Client: The target is an ArsR family transcriptional regulator from a Nitrososphaeria archaeon. Its sequence, possibly just one domain, is: MLENELIDRVADVLGALGNRTRLRIIKLIAETDRPLHIKALSRALKVRYSAIYRHVATLRKAGIVTVHEVGRSRVVALRHQKELDDLLKIATQFTK

The starting design is a 70-residue minibinder: GYSKEDWKRMAKIWMKFMNGEISDDEFEEQMVAIIKKNNPGITSPEEMQEEINEIVEILDRLQEKGLLNQ

Here is the predicted structure of the unmutated complex.
Amino acid sequence: MLENELIDRVADVLGALGNRTRLRIIKLIAETDRPLHIKALSRALKVRYSAIYRHVATLRKAGIVTVHEVGRSRVVALRHQKELDDLLKIATQFTK
Amino acid sequence: GYSKEDWKRMAKIWMKFMNGEISDDEFEEQMVAIIKKNNPGITSPEEMQEEINEIVEILDRLQEKGLLNQ
């Protein structure tokens, strides 16, 4: 099942997903089906630019997203999109 | 622009914000204080937000490269 050495890392992954704004970031990237600029995330979600950076950093540290430089811009992409989608679909079973 | 001391202050504020030690409002207030001291001509909320965003981009790039604590 869950090995002791993985508990902390799995907790970090689930903790990173346990936030409304971070789930909305993930959903928007997945629906767009391409990496998105941080400004685009800020505008679409109506969230402060600095807060988007903090949320993205949390997702990046947990291994959920990658951040790439494209020209002078920074874009955010999902790292394990299929696995993440499966996980979130399972999570919806706990909602009523 | 900003002195080395001001950059060190902003870096500490950014790290506290990234660690969840201060709120969005506390972050903005502290950054505005430093920015206004250095840019008395910024009078509109839009200009202030643009300056905060530019500083945030710099600090985030430095943090990603491991240079923020230097």

What is the site like?

Consultant: It is mostly one target helix, carrying Y49, S50, A51, Y53, R54, V56, A57 and R60, flanked by R48 in a loop and V67, E69 and R74 in strands. Its arginines make it largely positive. All structures and outcomes here are computed predictions, not measurements.

Client: The first trial is K36->R, in binder helix 2, where the lysine has no steady target contact. What does it do to the interaction?

Consultant: Nothing notable; the predicted interaction holds. Arginine keeps the charge and makes no lasting contact either. The start remains the working design.

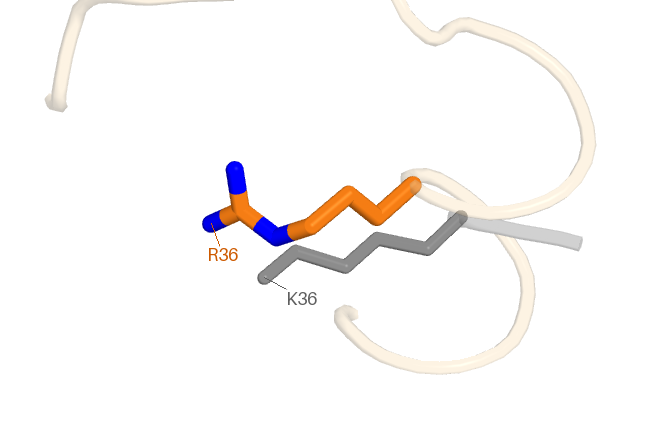
K36->R, with no target residue near enough to draw; close-ups show old side chains in gray, new ones in orange and target residues in blue. Dashes in these pictures mark polar contacts in a single prediction; a bond that most other predictions lack is treated as absent in the text.

Client: R61, in helix 3, forms a salt bridge with target E69, hydrogen-bonds to the backbone of R72 and lies against the like-charged R74. Is the design a worse binder after R61->D?

Consultant: Yes, it is predicted to bind worse, with no reliable pose. An acid may suit R74, but it sacrifices the E69 bridge.

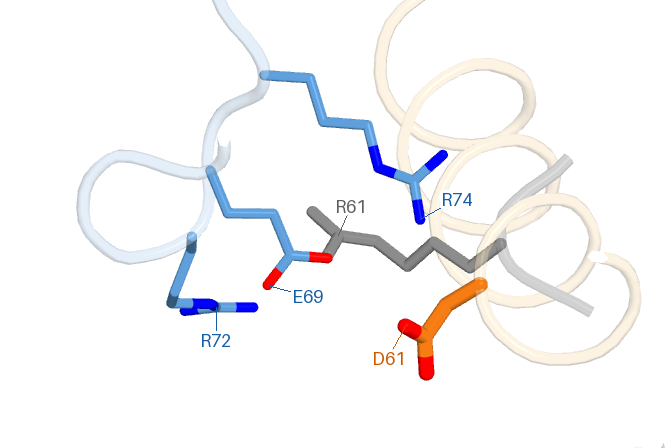
R61->D with target E69, R72 and R74.

Client: E64, also in helix 3, bridges to target R74. Does binding survive E64->K intact?

Consultant: No, predicted binding weakens and the pose is uncertain. Lysine probably trades attraction for repulsion among the target's arginines.

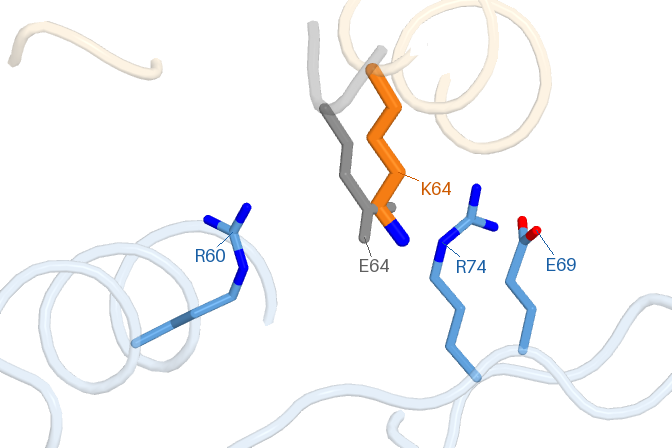
E64->K with target R60, E69 and R74.

Client: D24, in helix 2, touches target R48, makes a backbone hydrogen bond with it and bridges to R54. Is D24->Q/R61->Y, which also replaces the partner of target E69, an upgrade?

Consultant: No, it is predicted to be a sideways move and is not kept. Without a trustworthy pose, I cannot explain why removing both charges costs so little.

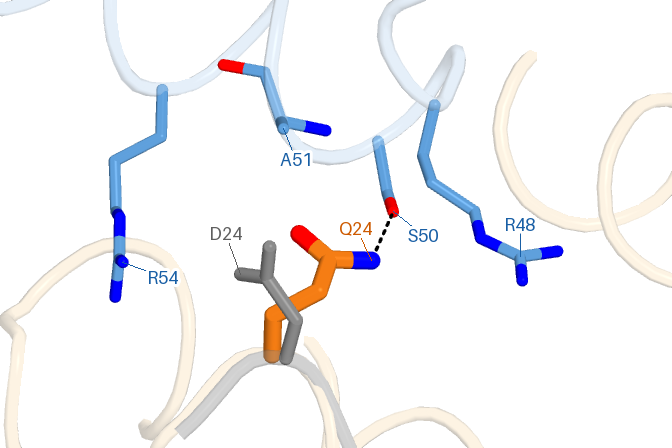
D24->Q with target R48, S50, A51 and R54.

Client: F17, in helix 1, rests against target S50, A51 and R54. How does F17->Q/R61->Y bind compared with the working design?

Consultant: More weakly, by prediction, and with no settled pose. Losing the ring's packing is a plausible cause, but two mutations arrive together.

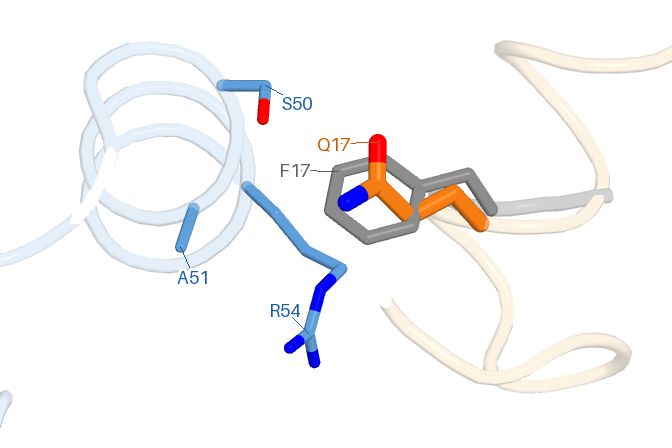
F17->Q, overlaid on the earlier design's pose, with target S50, A51 and R54.

Client: Would it bind better or worse after R61->Q alone, again replacing the arginine that pairs with target E69?

Consultant: Worse, the prediction suggests, and the pose is unclear. Glutamine cannot form that salt bridge, which may matter in this version of the interface.

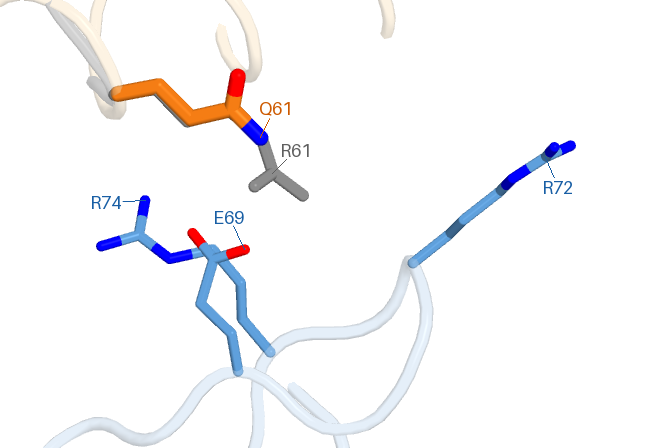
R61->Q, overlaid on the earlier design's pose, with target E69, R72 and R74.

Client: What does F17->S do, taking the ring away from target S50, A51 and R54?

Consultant: It loosens the predicted interaction, leaving no dependable pose. This mutation stands alone, so F17 itself matters, probably because its broad face covers a patch serine cannot.

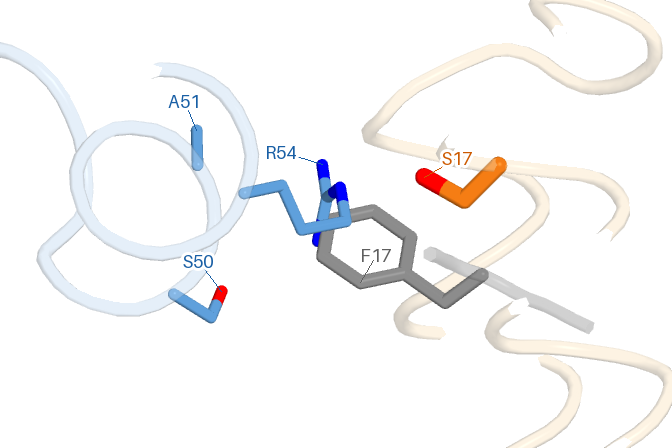
F17->S with target S50, A51 and R54.

Client: Binder D60, in helix 3, touches target Y53 and bridges to R60 and R74, while D24 holds target R48 and R54. Is it a worse binder after D24->V/D60->W?

Consultant: No, it is predicted to bind far better and becomes the working design. V24 nestles against target R48 and A51, and W60 spreads over target Y53, A57, R60 and R74. Binder F17 and I22 gain backbone hydrogen bonds with R54, and binder E28 bonds to S50, although the F17 contact with A51 and the E64 bridge to R74 disappear. Arginines offer flat faces and hydrocarbon stems, so covering them may outweigh the lost salt bridges. Neither mutation can take sole credit.

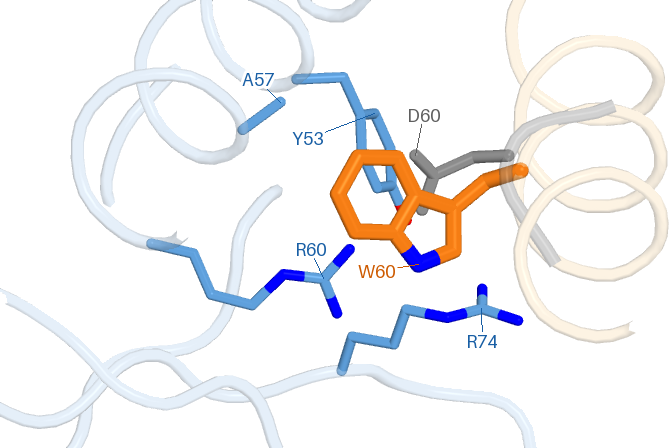
D60->W with target Y53, A57, R60 and R74.

Client: In helix 3, binder Q49 has no steady contact, while E57 now touches and hydrogen-bonds to target Y49 and Y53 and bridges to R74. Does binding survive Q49->M/E57->Q intact?

Consultant: No, predicted binding weakens sharply, with no reliable pose. I suspect the lost charge at binder position 57, though the methionine could contribute.

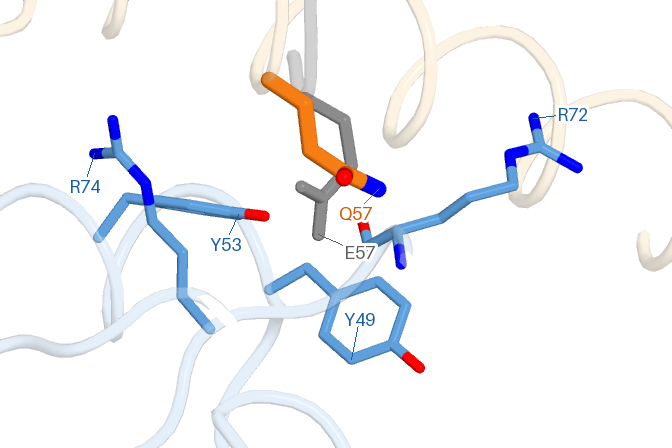
E57->Q with target Y49, Y53, R72 and R74.

Client: Is E57->I/W60->M an upgrade? It replaces that same glutamate and the ring covering target Y53, A57, R60 and R74.

Consultant: No, it is a large predicted downgrade, and the pose is uncertain. Isoleucine's side chain cannot hydrogen-bond and methionine lacks a flat face; either could be responsible.

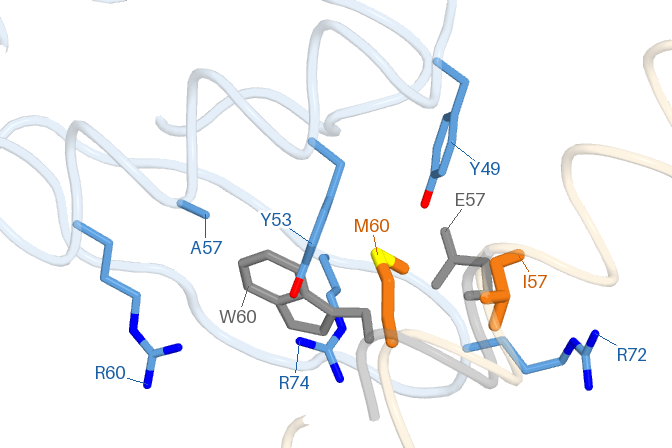
E57->I/W60->M with target Y49, Y53, A57, R60, R72 and R74.

Client: E57 holds the target's two tyrosines and R74, and R61 pairs with target E69. How does E57->Q/R61->K compare with the working design?

Consultant: It is predicted to bind more weakly. K61 keeps the E69 bridge, and Q57 still touches both tyrosines and bonds to Y49. The Y53 hydrogen bond and R74 bridge are gone, again hinting that binder position 57 needs an acid.

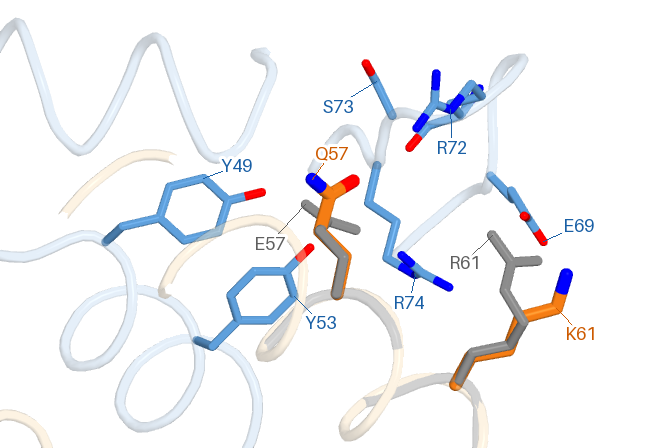
E57->Q/R61->K with target Y49, Y53, E69, R72, S73 and R74.

Client: R61 still sits between target E69 and R74, and E64 now bridges to target R60. Better or worse after R61->D/E64->D?

Consultant: Better, by prediction, so both are carried forward. D64 keeps the R60 bridge, and D61 pairs with R74 despite lying near the like-charged E69. R61->D alone hurt the starting design, so its effect apparently depends on its surroundings, perhaps W60 or the shorter D64.

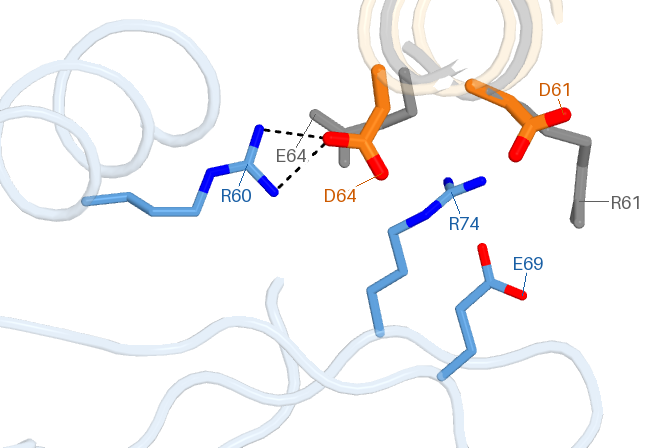
R61->D/E64->D with target R60, E69 and R74.

Client: F17 covers target S50 and R54, with a backbone bond to R54, and F27 in helix 2 also meets S50. What does F17->L/F27->L do?

Consultant: It greatly loosens the predicted interaction. L17 retains only packing against R54, and L27 just grazes S50. Binder I22 loses its R54 bond, V24 its R48 contact and E57 its Y49 bond. New contacts from binder W14 to Y53 and V24 to S50 do not compensate. Two leucines probably underfill the space around S50.

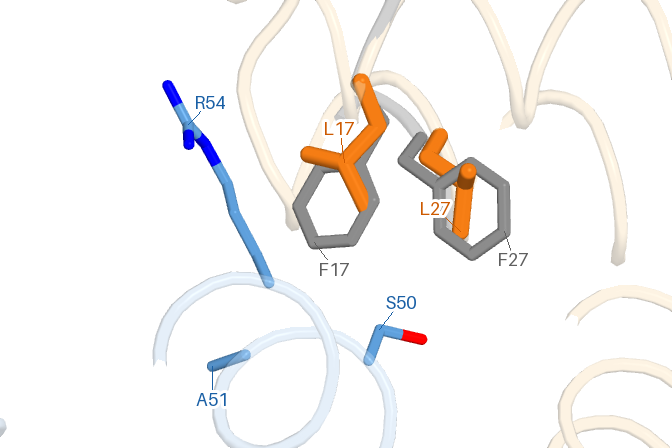
F17->L/F27->L with target S50, A51 and R54.

Client: At this point E57 touches target Y49 and Y53 but hydrogen-bonds only to Y49. Is the design a worse binder after E57->D?

Consultant: No, it is predicted to bind better and becomes the working design. D57 bonds to both tyrosines and bridges to R74, giving up its packing against Y53. Binder W14 gains contact with Y53, and binder V56 with Y49. The shorter side chain seems to place the same charge more favorably.

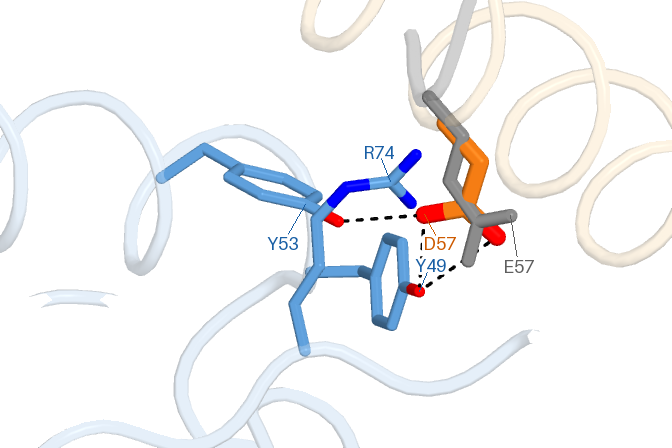
E57->D with target Y49, Y53 and R74.

Client: D61 pairs with target R74 but lies near target E69. Binder N69, in a loop, has no steady contact. Does binding survive D61->S/N69->P intact?

Consultant: Yes, and it is predicted to improve, so both stay. S61 hydrogen-bonds to E69, plausibly turning repulsion into attraction at the cost of the R74 bridge. P69 makes no lasting contact, but its contribution cannot be separated out.

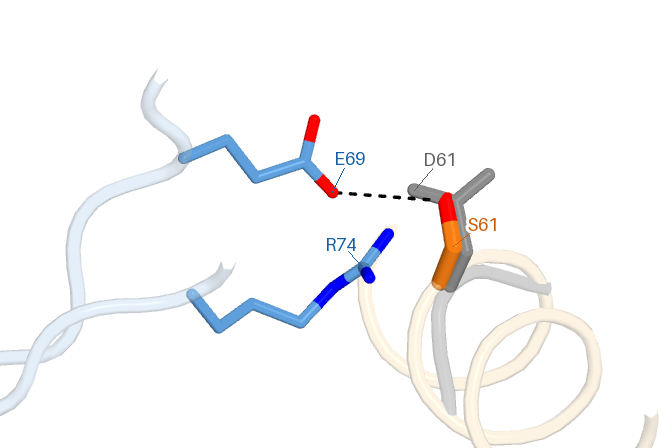
D61->S with target E69 and R74.

Client: V24 sits against target R48 and A51, and W60 now reaches target V67 besides Y53, A57, R60 and R74. Is V24->D/W60->Y an upgrade?

Consultant: No, it is a predicted downgrade. D24 regains its original contacts and F17 touches A51 again, but the backbone bonds from F17 and I22 to R54 vanish, as does the E28 bond to S50. Y60 touches target Y53 and R74 and hydrogen-bonds to R60, yet misses A57 and V67. Both the smaller ring and the restored acid may cost something.

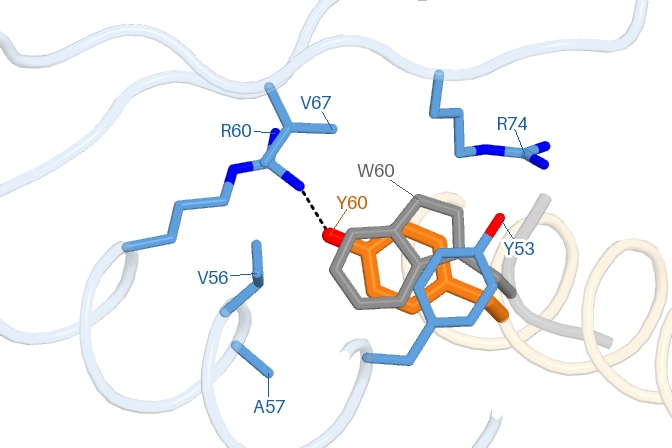
W60->Y with target Y53, V56, A57, R60, V67 and R74.

Client: Binder N53, in helix 3, touches target Y49, and F17 still covers S50 and R54. How does F17->I/N53->F bind compared with the working design?

Consultant: Far more weakly, by prediction, with no credible pose. Every variant lacking F17 fares worse, which makes isoleucine a suspect, though the new phenylalanine might also crowd Y49.

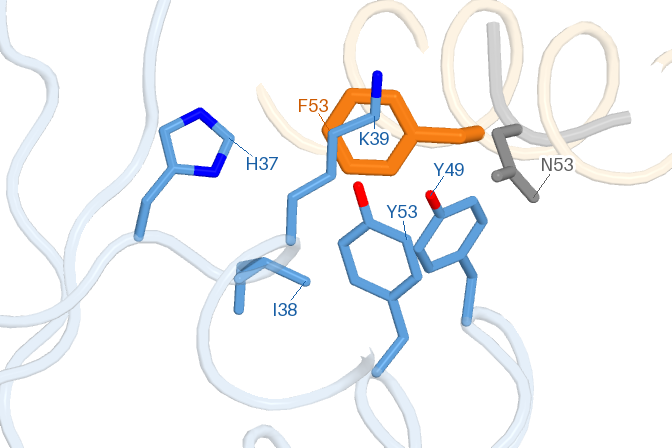
N53->F with target H37, I38, K39, Y49 and Y53.

Client: Which design is best overall?

Consultant: The one carrying D24->V/E57->D/D60->W/R61->S/E64->D/N69->P. It is predicted to bind far better than the start, with a confidently modelled interface. Its sequence is: GYSKEDWKRMAKIWMKFMNGEISVDEFEEQMVAIIKKNNPGITSPEEMQEEINEIVDILWSLQDKGLLPQ

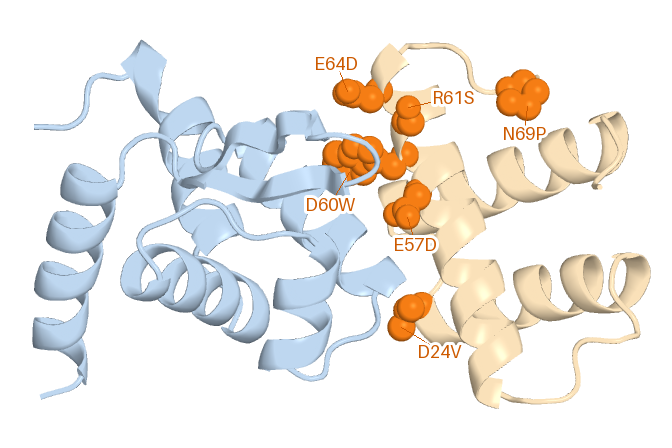
The final complex, with the target in pale blue, the binder in pale orange and side chains that differ from the start as orange spheres.

Client: What does this target want from a binder?

Consultant: The predictions favor broad nonpolar packing edged with acids. On the binder, that means phenylalanines at 17 and 27 around target S50, valine at 24 against R48 and A51, and tryptophan at 60 across target Y53, A57, R60, V67 and R74.

They also favor a short acid at binder position 57 for the two tyrosines, an acid at 64 for target R60 and, in this setting, serine at 61 for target E69. Binder D25 and E28 pair with R48, though neither is varied, and several other preferences rest on paired mutations.

The predictions argue against shrinking the binder's aromatic side chains, neutralizing its position 57 or putting a positive charge at 64.